# Tuning a nanobody against a mitomycin resistance protein

The starting design was a 122-residue nanobody that sat against its target, a bacterial mitomycin resistance protein, using its framework as well as its CDR2 and CDR3 loops. All structures and outcomes here were computed rather than measured, with each mutation's effect inferred from a predicted interface.

Target sequence: MLTNLTALPNIGKAIASDLMAIGIDSSDDLKGKDPQKVFNDLKTVMGHRHDPCVYYTLLSVKHFIDTGESLPWWKFTAKGKADLASSARRTS

Starting nanobody: QVQLQESGGGLVQAGGSLRLSCAAAGRTFSTYAYGWFRQAPGKEREFVGTMEVSDGSTYYADSVKGRFIISRDNAKNTVYLQMNSLKPEDTAVYYCAAFTSDKNYDIGDVYWGQGTQVTVSS

Folding the sequences together gives this model.
């Protein structure tokens, strides 16, 4: 059940390369992982390319893994903003 | 490869309107969606809205929904952002983005314009 990262929704060559750089090589490596933890780990390799839309991308991937439904990442902005706002309050 | 050039930015008073243009040029692969993003000084880039090229369907961030409208003129290969009821918090550099694949809206693999400044005074 290993799947190439670029077969996942909203994951192209750029994000796939970033995920591989932090040790995530397949969809199975994402299964059961916290999208927010993965988002935070990506900061180490993405630099200025790291922004909230990357988190929305990871939420869309979790949705696909959980349900089989492919949606564009922008459908996850409301949940993503809420998640990141809660995290910012706890860590500041 | 697609080259994007934003225009139409400027200074406008709160409550006013402004229309931004994003002209696409150059040899292109298929473009499946255009997006508008903005970045205020000291803040992270924020999603504003998108339009899928195939059917023209649009989606907007909650902060601009009902005030901003994305449209396209296929004859001019240009995408527009109509901004109405502008507020000081809309002040930012606005960027146009082109996604080259509908299956991979990879935010790290898009063509970006140079940006156009919008300043909303109170």
């Amino acid at each position: 059940m290993l799947t190439n990262l670029t077969a996942l929704p909203n994951i192209g060559k750029a994000i796939a390369s970033d995920l591989m750089a932090i040790g995530i090589d397949s969809s199975d490596d994402l299964k059961g992982k916290d999208p927010q933890k993965v988002f935070n780990d990506l900061k180490t390799v993405m630099g200025h390319r790291h922004d909230p839309c990357v988190y929305y991308t990871l939420l869309s991937v979790k949705h696909f893994i959980d349900t089989g439904e492919s949606l564009p990442w922008w459908k996850f902005t409301a949940k993503g903003k809420a998640d990141l706002a809660s995290s910012a309050r706890r860590t500041s | 490869q697609v080259q994007l050039q934003e225009s139409g930015g400027g200074l406008v008073q709160a409550g006013g309107s402004l229309r931004l243009s994003c002209a696409a040029a150059g040899r292109t692969f298929s473009t499946y969606a255009y997006g508008w993003f903005r970045q205020a000084p000291g803040k992270e880039r924020e999603f504003v809205g998108t339009m899928e090229v195939s059917d023209g369907s649009t989606y907007y961030a909650d902060s601009v929904k009902g005030r901003f409208i994305i449209s396209r003129d296929n004859a001019k290969n240009t995408v527009y952002l109509q901004m109405n009821s502008l507020k000081p918090e809309d002040t930012a550099v606005y960027y146009c983005a082109a996604f080259t694949s509908d299956k991979n809206y990879d935010i790290g693999d898009v063509y970006w314009g140079q940006g156009t400044q919008v300043t909303v005074s109170s």

Residues are numbered sequentially along each chain, not by an antibody scheme. Two target tryptophans, W73 and W74, lay at the center of the interface, surrounded by the nanobody's F37, F47, T50, Y59, F99, Y105 and I107. Framework residues R45 and E46 formed salt bridges with target D51 and K81, respectively. In CDR3, D106 hydrogen-bonded to the target backbone at G12, A14 and I15, where a loop runs into a helix.

Each round began from the parent sequence, meaning the best design so far.

## Round 1: Y105Q

With Y105Q in place, predicted binding fell. The CDR3 tyrosine had rested against target P72 and W74 and made a backbone hydrogen bond to W73. Glutamine only packed against W73, and the nanobody's F99 and N104 also lost contacts. A flexible polar chain was probably a poor substitute for a flat ring beside proline and tryptophan.

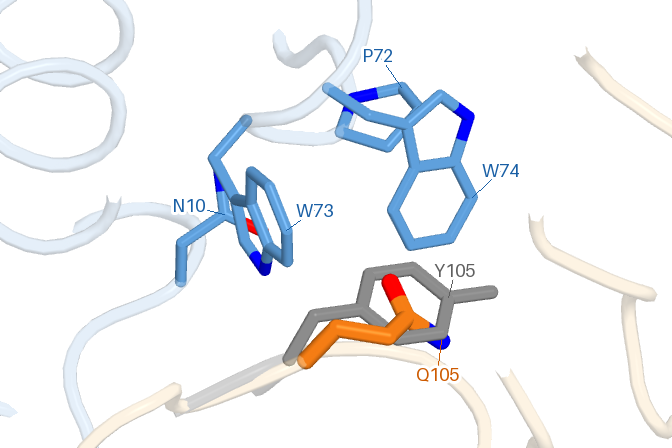
Y105Q with target N10, P72, W73 and W74, showing the old side chain in gray, the new one in orange and the target residues in blue. Each close-up shows one of several predicted models, with close polar atoms joined by dashes; the text counts only contacts that most of the models share.

## Round 2: Y59F+D109I

For this binder, Y59F+D109I hindered predicted binding. Y59 in CDR2 had leaned on target W74 and K75, while D109 in CDR3 only grazed target A14. Both mutations removed polar groups, but the variant could not be placed reliably on the target, leaving the cause open.

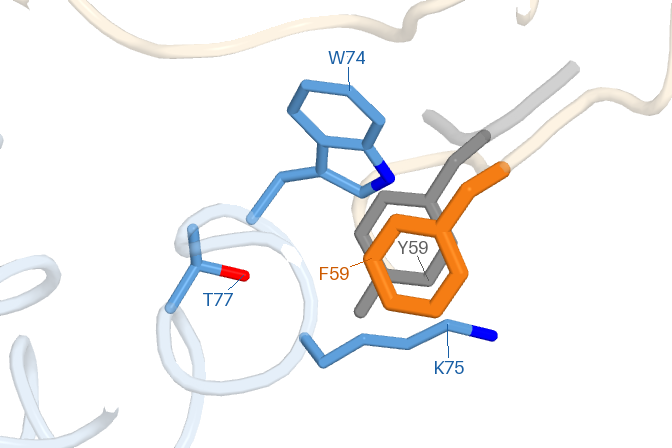
Y59F with target W74, K75 and T77.

## Round 3: D102Y+V110Q

With D102Y+V110Q, modelled binding weakened. Neither CDR3 position held a steady contact with the target, before or after. Elsewhere in the loop, Y105 gained packing against target W73 and N104 lost it against target I11, shifts that did not clearly explain the decline.

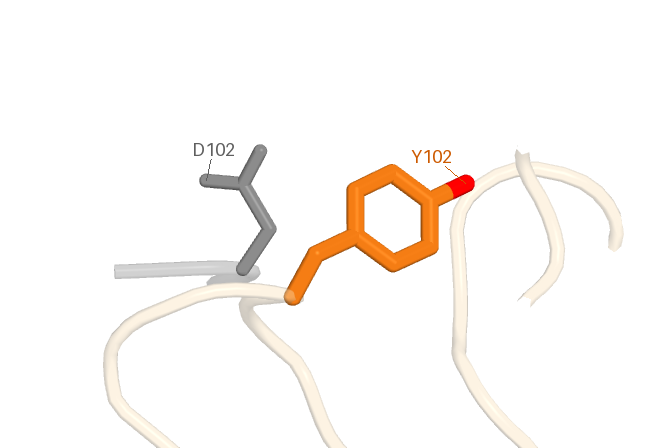
D102Y, with no target residue near enough to show.

## Round 4: K103V

With K103V in place, predicted binding stayed about level. The CDR3 lysine had only brushed target N10, and valine made no lasting contact, so the charge seemed to contribute little. The mutation was not kept.

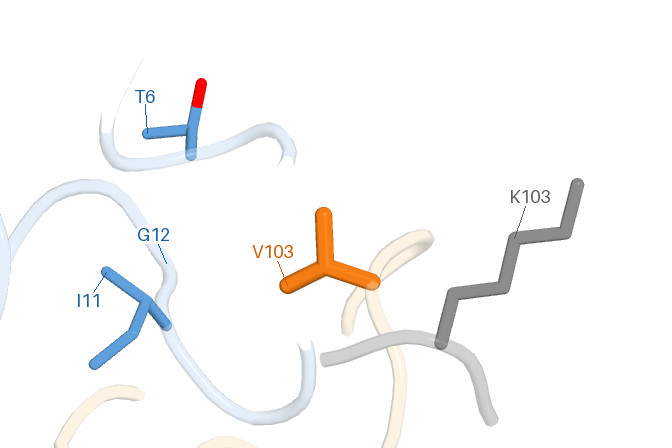
K103V with target T6, I11 and G12.

## Round 5: Y105F

For this nanobody, Y105F was predicted to hinder binding. Phenylalanine kept the ring that had met target P72 and W74 and dropped only the hydroxyl, yet no dependable binding arrangement emerged. An aromatic ring alone was apparently not enough, although the contacts did not reveal what the hydroxyl added.

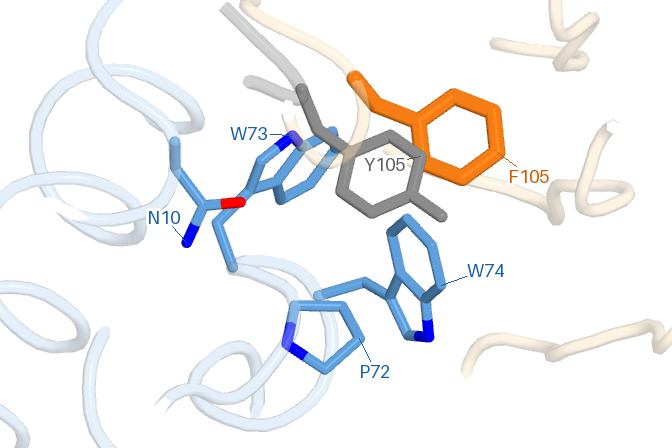
Y105F with target N10, P72, W73 and W74.

## Round 6: V110A

With V110A, predicted binding improved greatly, and this variant became the parent sequence. Neither valine nor alanine steadily touched the target. However, neighboring D109 gained hydrogen bonds to the backbone of target K13 and A14, and the nanobody's E52 settled against target W74. Its F99, N104 and I107 lost packing against target W73, I11 and V54, respectively.

The effect was probably indirect. Valine branches close to the backbone and restricts its shape, so alanine may have let CDR3 bring D109 to the start of the target helix.

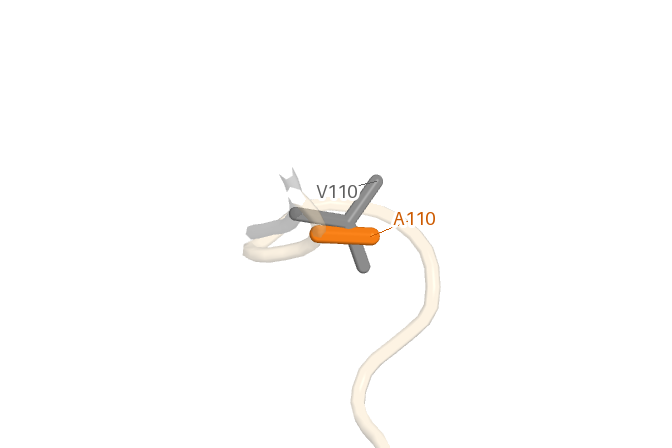
V110A, with no target residue close enough to draw.

## Round 7: G108R

With G108R in place, computed binding fell. The CDR3 glycine had only skimmed target A14. Arginine reached target A14, I15 and R49 and formed a salt bridge with D18, but it also put a positive charge near that of R49. Meanwhile, the nanobody's D109 lost its hydrogen bond to target A14. Repulsion and the lost bond may have outweighed the added contacts.

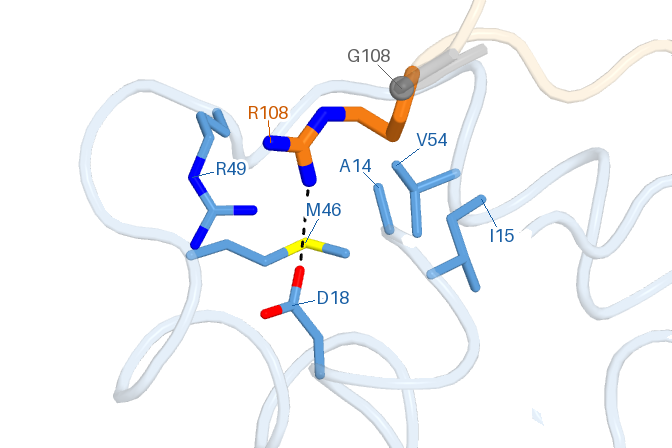
G108R with target A14, I15, D18, M46, R49 and V54.

## Round 8: Y59L+Y105T

For this binder, Y59L+Y105T severely hindered predicted binding. L59 barely reached target W74 and T77, giving up the tyrosine's packing against W74 and K75. T105 kept the backbone bond to target W73 and the contact with W74, and added a hydrogen bond to N10, but lost P72. A hydrogen bond to target W74 also passed from the nanobody's T50 to E52. Removing two rings from around that tryptophan was a plausible cause, though their shares could not be separated.

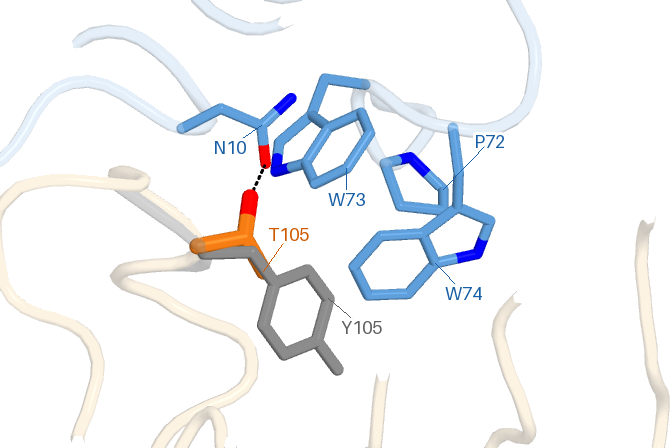
Y105T with target N10, P72, W73 and W74.

## Round 9: Y59L+G108A

With Y59L+G108A, modelled binding weakened sharply. Leucine again failed to reproduce the packing against target W74 and K75, while A108, like glycine, hardly met target A14. The nanobody also lost hydrogen bonds from D106 to target I15 and from D109 to target K13 and A14. The added methyl group may have disturbed CDR3, but neither mutation was tested alone.

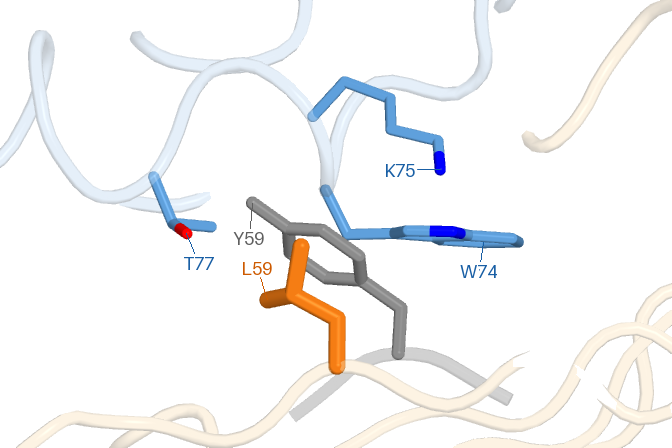
Y59L with target W74, K75 and T77.

## Round 10: N104G

With N104G in place, predicted binding dropped. The CDR3 asparagine had lightly touched target N10, I11 and G12, whereas glycine brushed only N10. Its neighbors Y105 and D106 actually gained contacts, so the interface offered no clear explanation. Glycine may have made the loop too flexible.

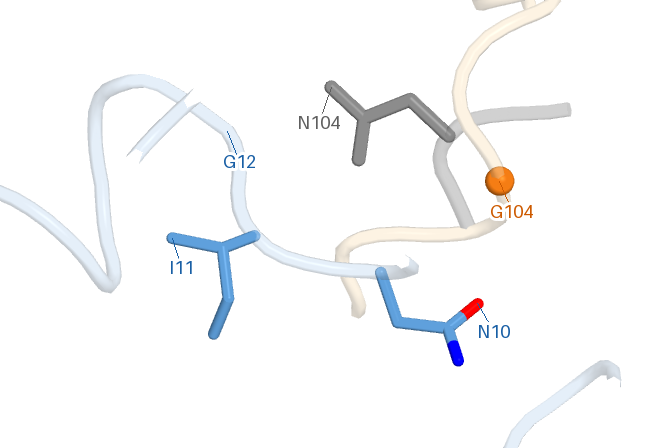
N104G with target N10, I11 and G12.

## Round 11: T31I

For this binder, T31I was predicted to be roughly binding-neutral. This CDR1 position had no steady target contact as either residue. The nanobody's N104 regained packing against target I11 without evident benefit, and the parent sequence stayed unchanged.

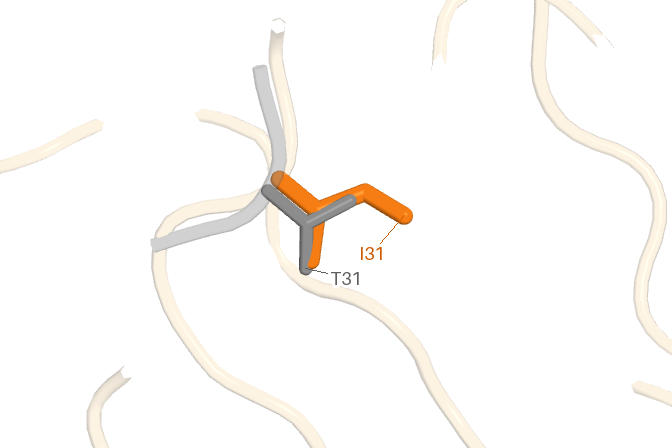
T31I, with no target residue near enough to show.

## Round 12: Y59S+I107P

With Y59S+I107P, computed binding weakened greatly. Serine still met target W74 but no longer K75. In CDR3, I107 had packed against target C53, whereas proline only grazed W73. Both side chains offered less packing surface, and proline may also have strained the loop beside D106.

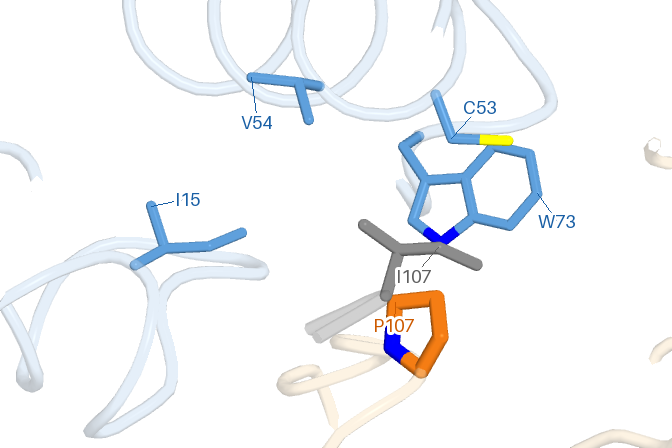
I107P with target I15, C53, V54 and W73.

## Round 13: Y59R+D106A

With Y59R+D106A in place, predicted binding fell steeply, and the complex could not be modelled with confidence. The pair removed both the ring that lay against target W74 and K75 and the carboxylate that bonded to the backbone of target G12 and I15. Either loss could have been costly.

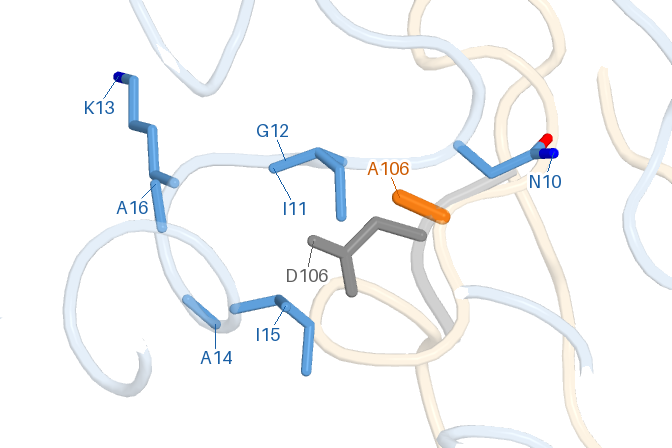
D106A with target residues N10 through A16.

## Round 14: A33V+I107V

For this binder, A33V+I107V helped predicted binding, and both mutations joined V110A in the parent sequence. In CDR1, A33 had scarcely reached target W74, while the larger valine packed against it. V107 kept the contact with target C53 and added W73. Elsewhere, the nanobody's D109 gained packing against target G12 and K13, and its E52 lost contact with W74. A closer nonpolar fit around the tryptophans was a likely explanation, with the credit belonging to the pair.

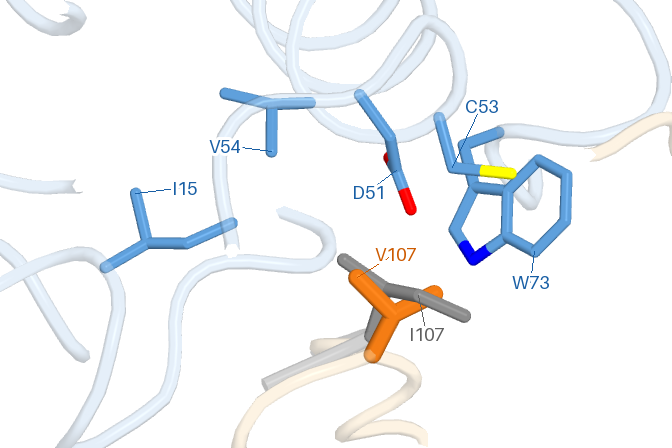
I107V with target I15, D51, C53, V54 and W73.

## Round 15: D106K

With D106K, predicted binding weakened drastically, and no trustworthy placement remained. Aspartate had nestled against target G12 and I15 and hydrogen-bonded to their backbone. The first turn of a helix exposes backbone NH groups, which suit a negatively charged acceptor. Lysine is longer, positive and unable to accept those bonds, which probably explained the loss.

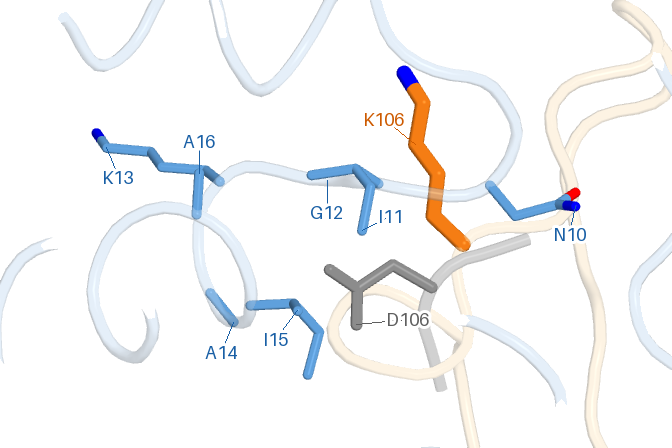
D106K with target residues N10 through A16.

## Round 16: F99L+Y105N

With F99L+Y105N in place, modelled binding fell. In CDR3, L99 packed against target W73 and W74, where phenylalanine had only grazed W73. N105 kept the backbone bond to target W73 and the contact with W74 but lost P72. The nanobody's N104 shifted from target G12 to N10 and I11, and its D109 lost packing against target G12 and K13. The decline fit the earlier replacements of Y105, though F99L could also have contributed.

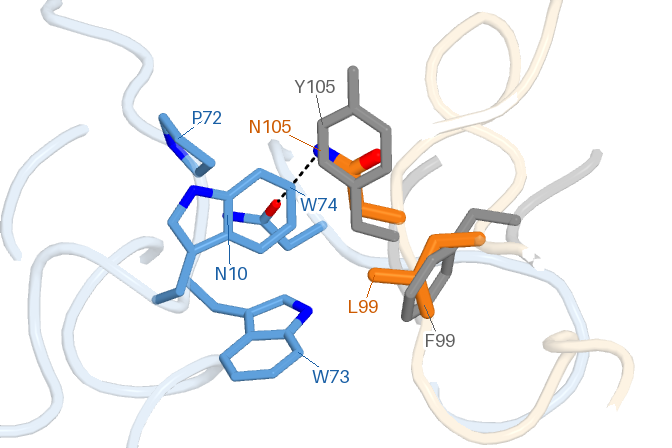
Y105N and F99L with target N10, P72, W73 and W74.

## The final design: A33V+I107V+V110A

The best design came from round 14. Its predicted binding was far better than that of the starting nanobody, and its interface was modelled with confidence.

Final sequence: QVQLQESGGGLVQAGGSLRLSCAAAGRTFSTYVYGWFRQAPGKEREFVGTMEVSDGSTYYADSVKGRFIISRDNAKNTVYLQMNSLKPEDTAVYYCAAFTSDKNYDVGDAYWGQGTQVTVSS

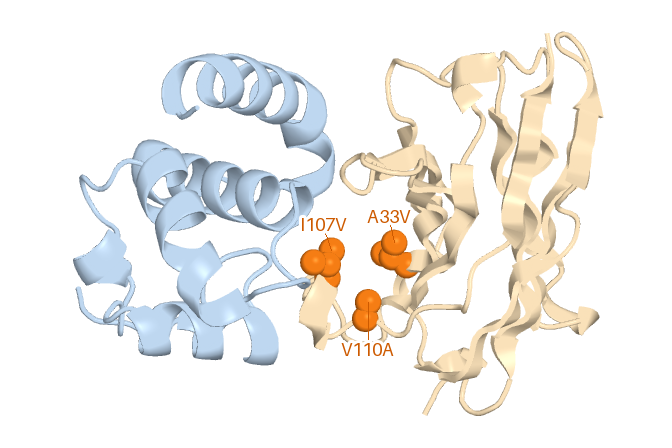
The whole final complex, with the target in pale blue, the nanobody in pale orange and the side chains changed by A33V+I107V+V110A as orange spheres.

## What this target wants from a binder

The predictions favored a snug, largely aromatic surround for target W73 and W74. The nanobody supplied it with F37, F47, Y59 and Y105, compact valines at 33 and 107, and a hydrogen bond from T50. Tyrosine at 105 beat even phenylalanine. Every variant lacking Y59 also fared worse, although each carried a second mutation.

At the start of the target helix, around G12 to I15, the predictions favored hydrogen-bond acceptors, here the nanobody's D106 and D109. A small alanine at 110 appeared to help position D109 without itself holding the target. The framework salt bridges from R45 and E46 persisted but were never tested.

The changes to avoid, by these predictions, were a positive side chain at nanobody position 106 or 108, glycine at 104 and loss of the interface tyrosines. Proline at 107 was also suspect. Extra contacts did not necessarily pay, particularly when the existing bonds to the target backbone were disturbed.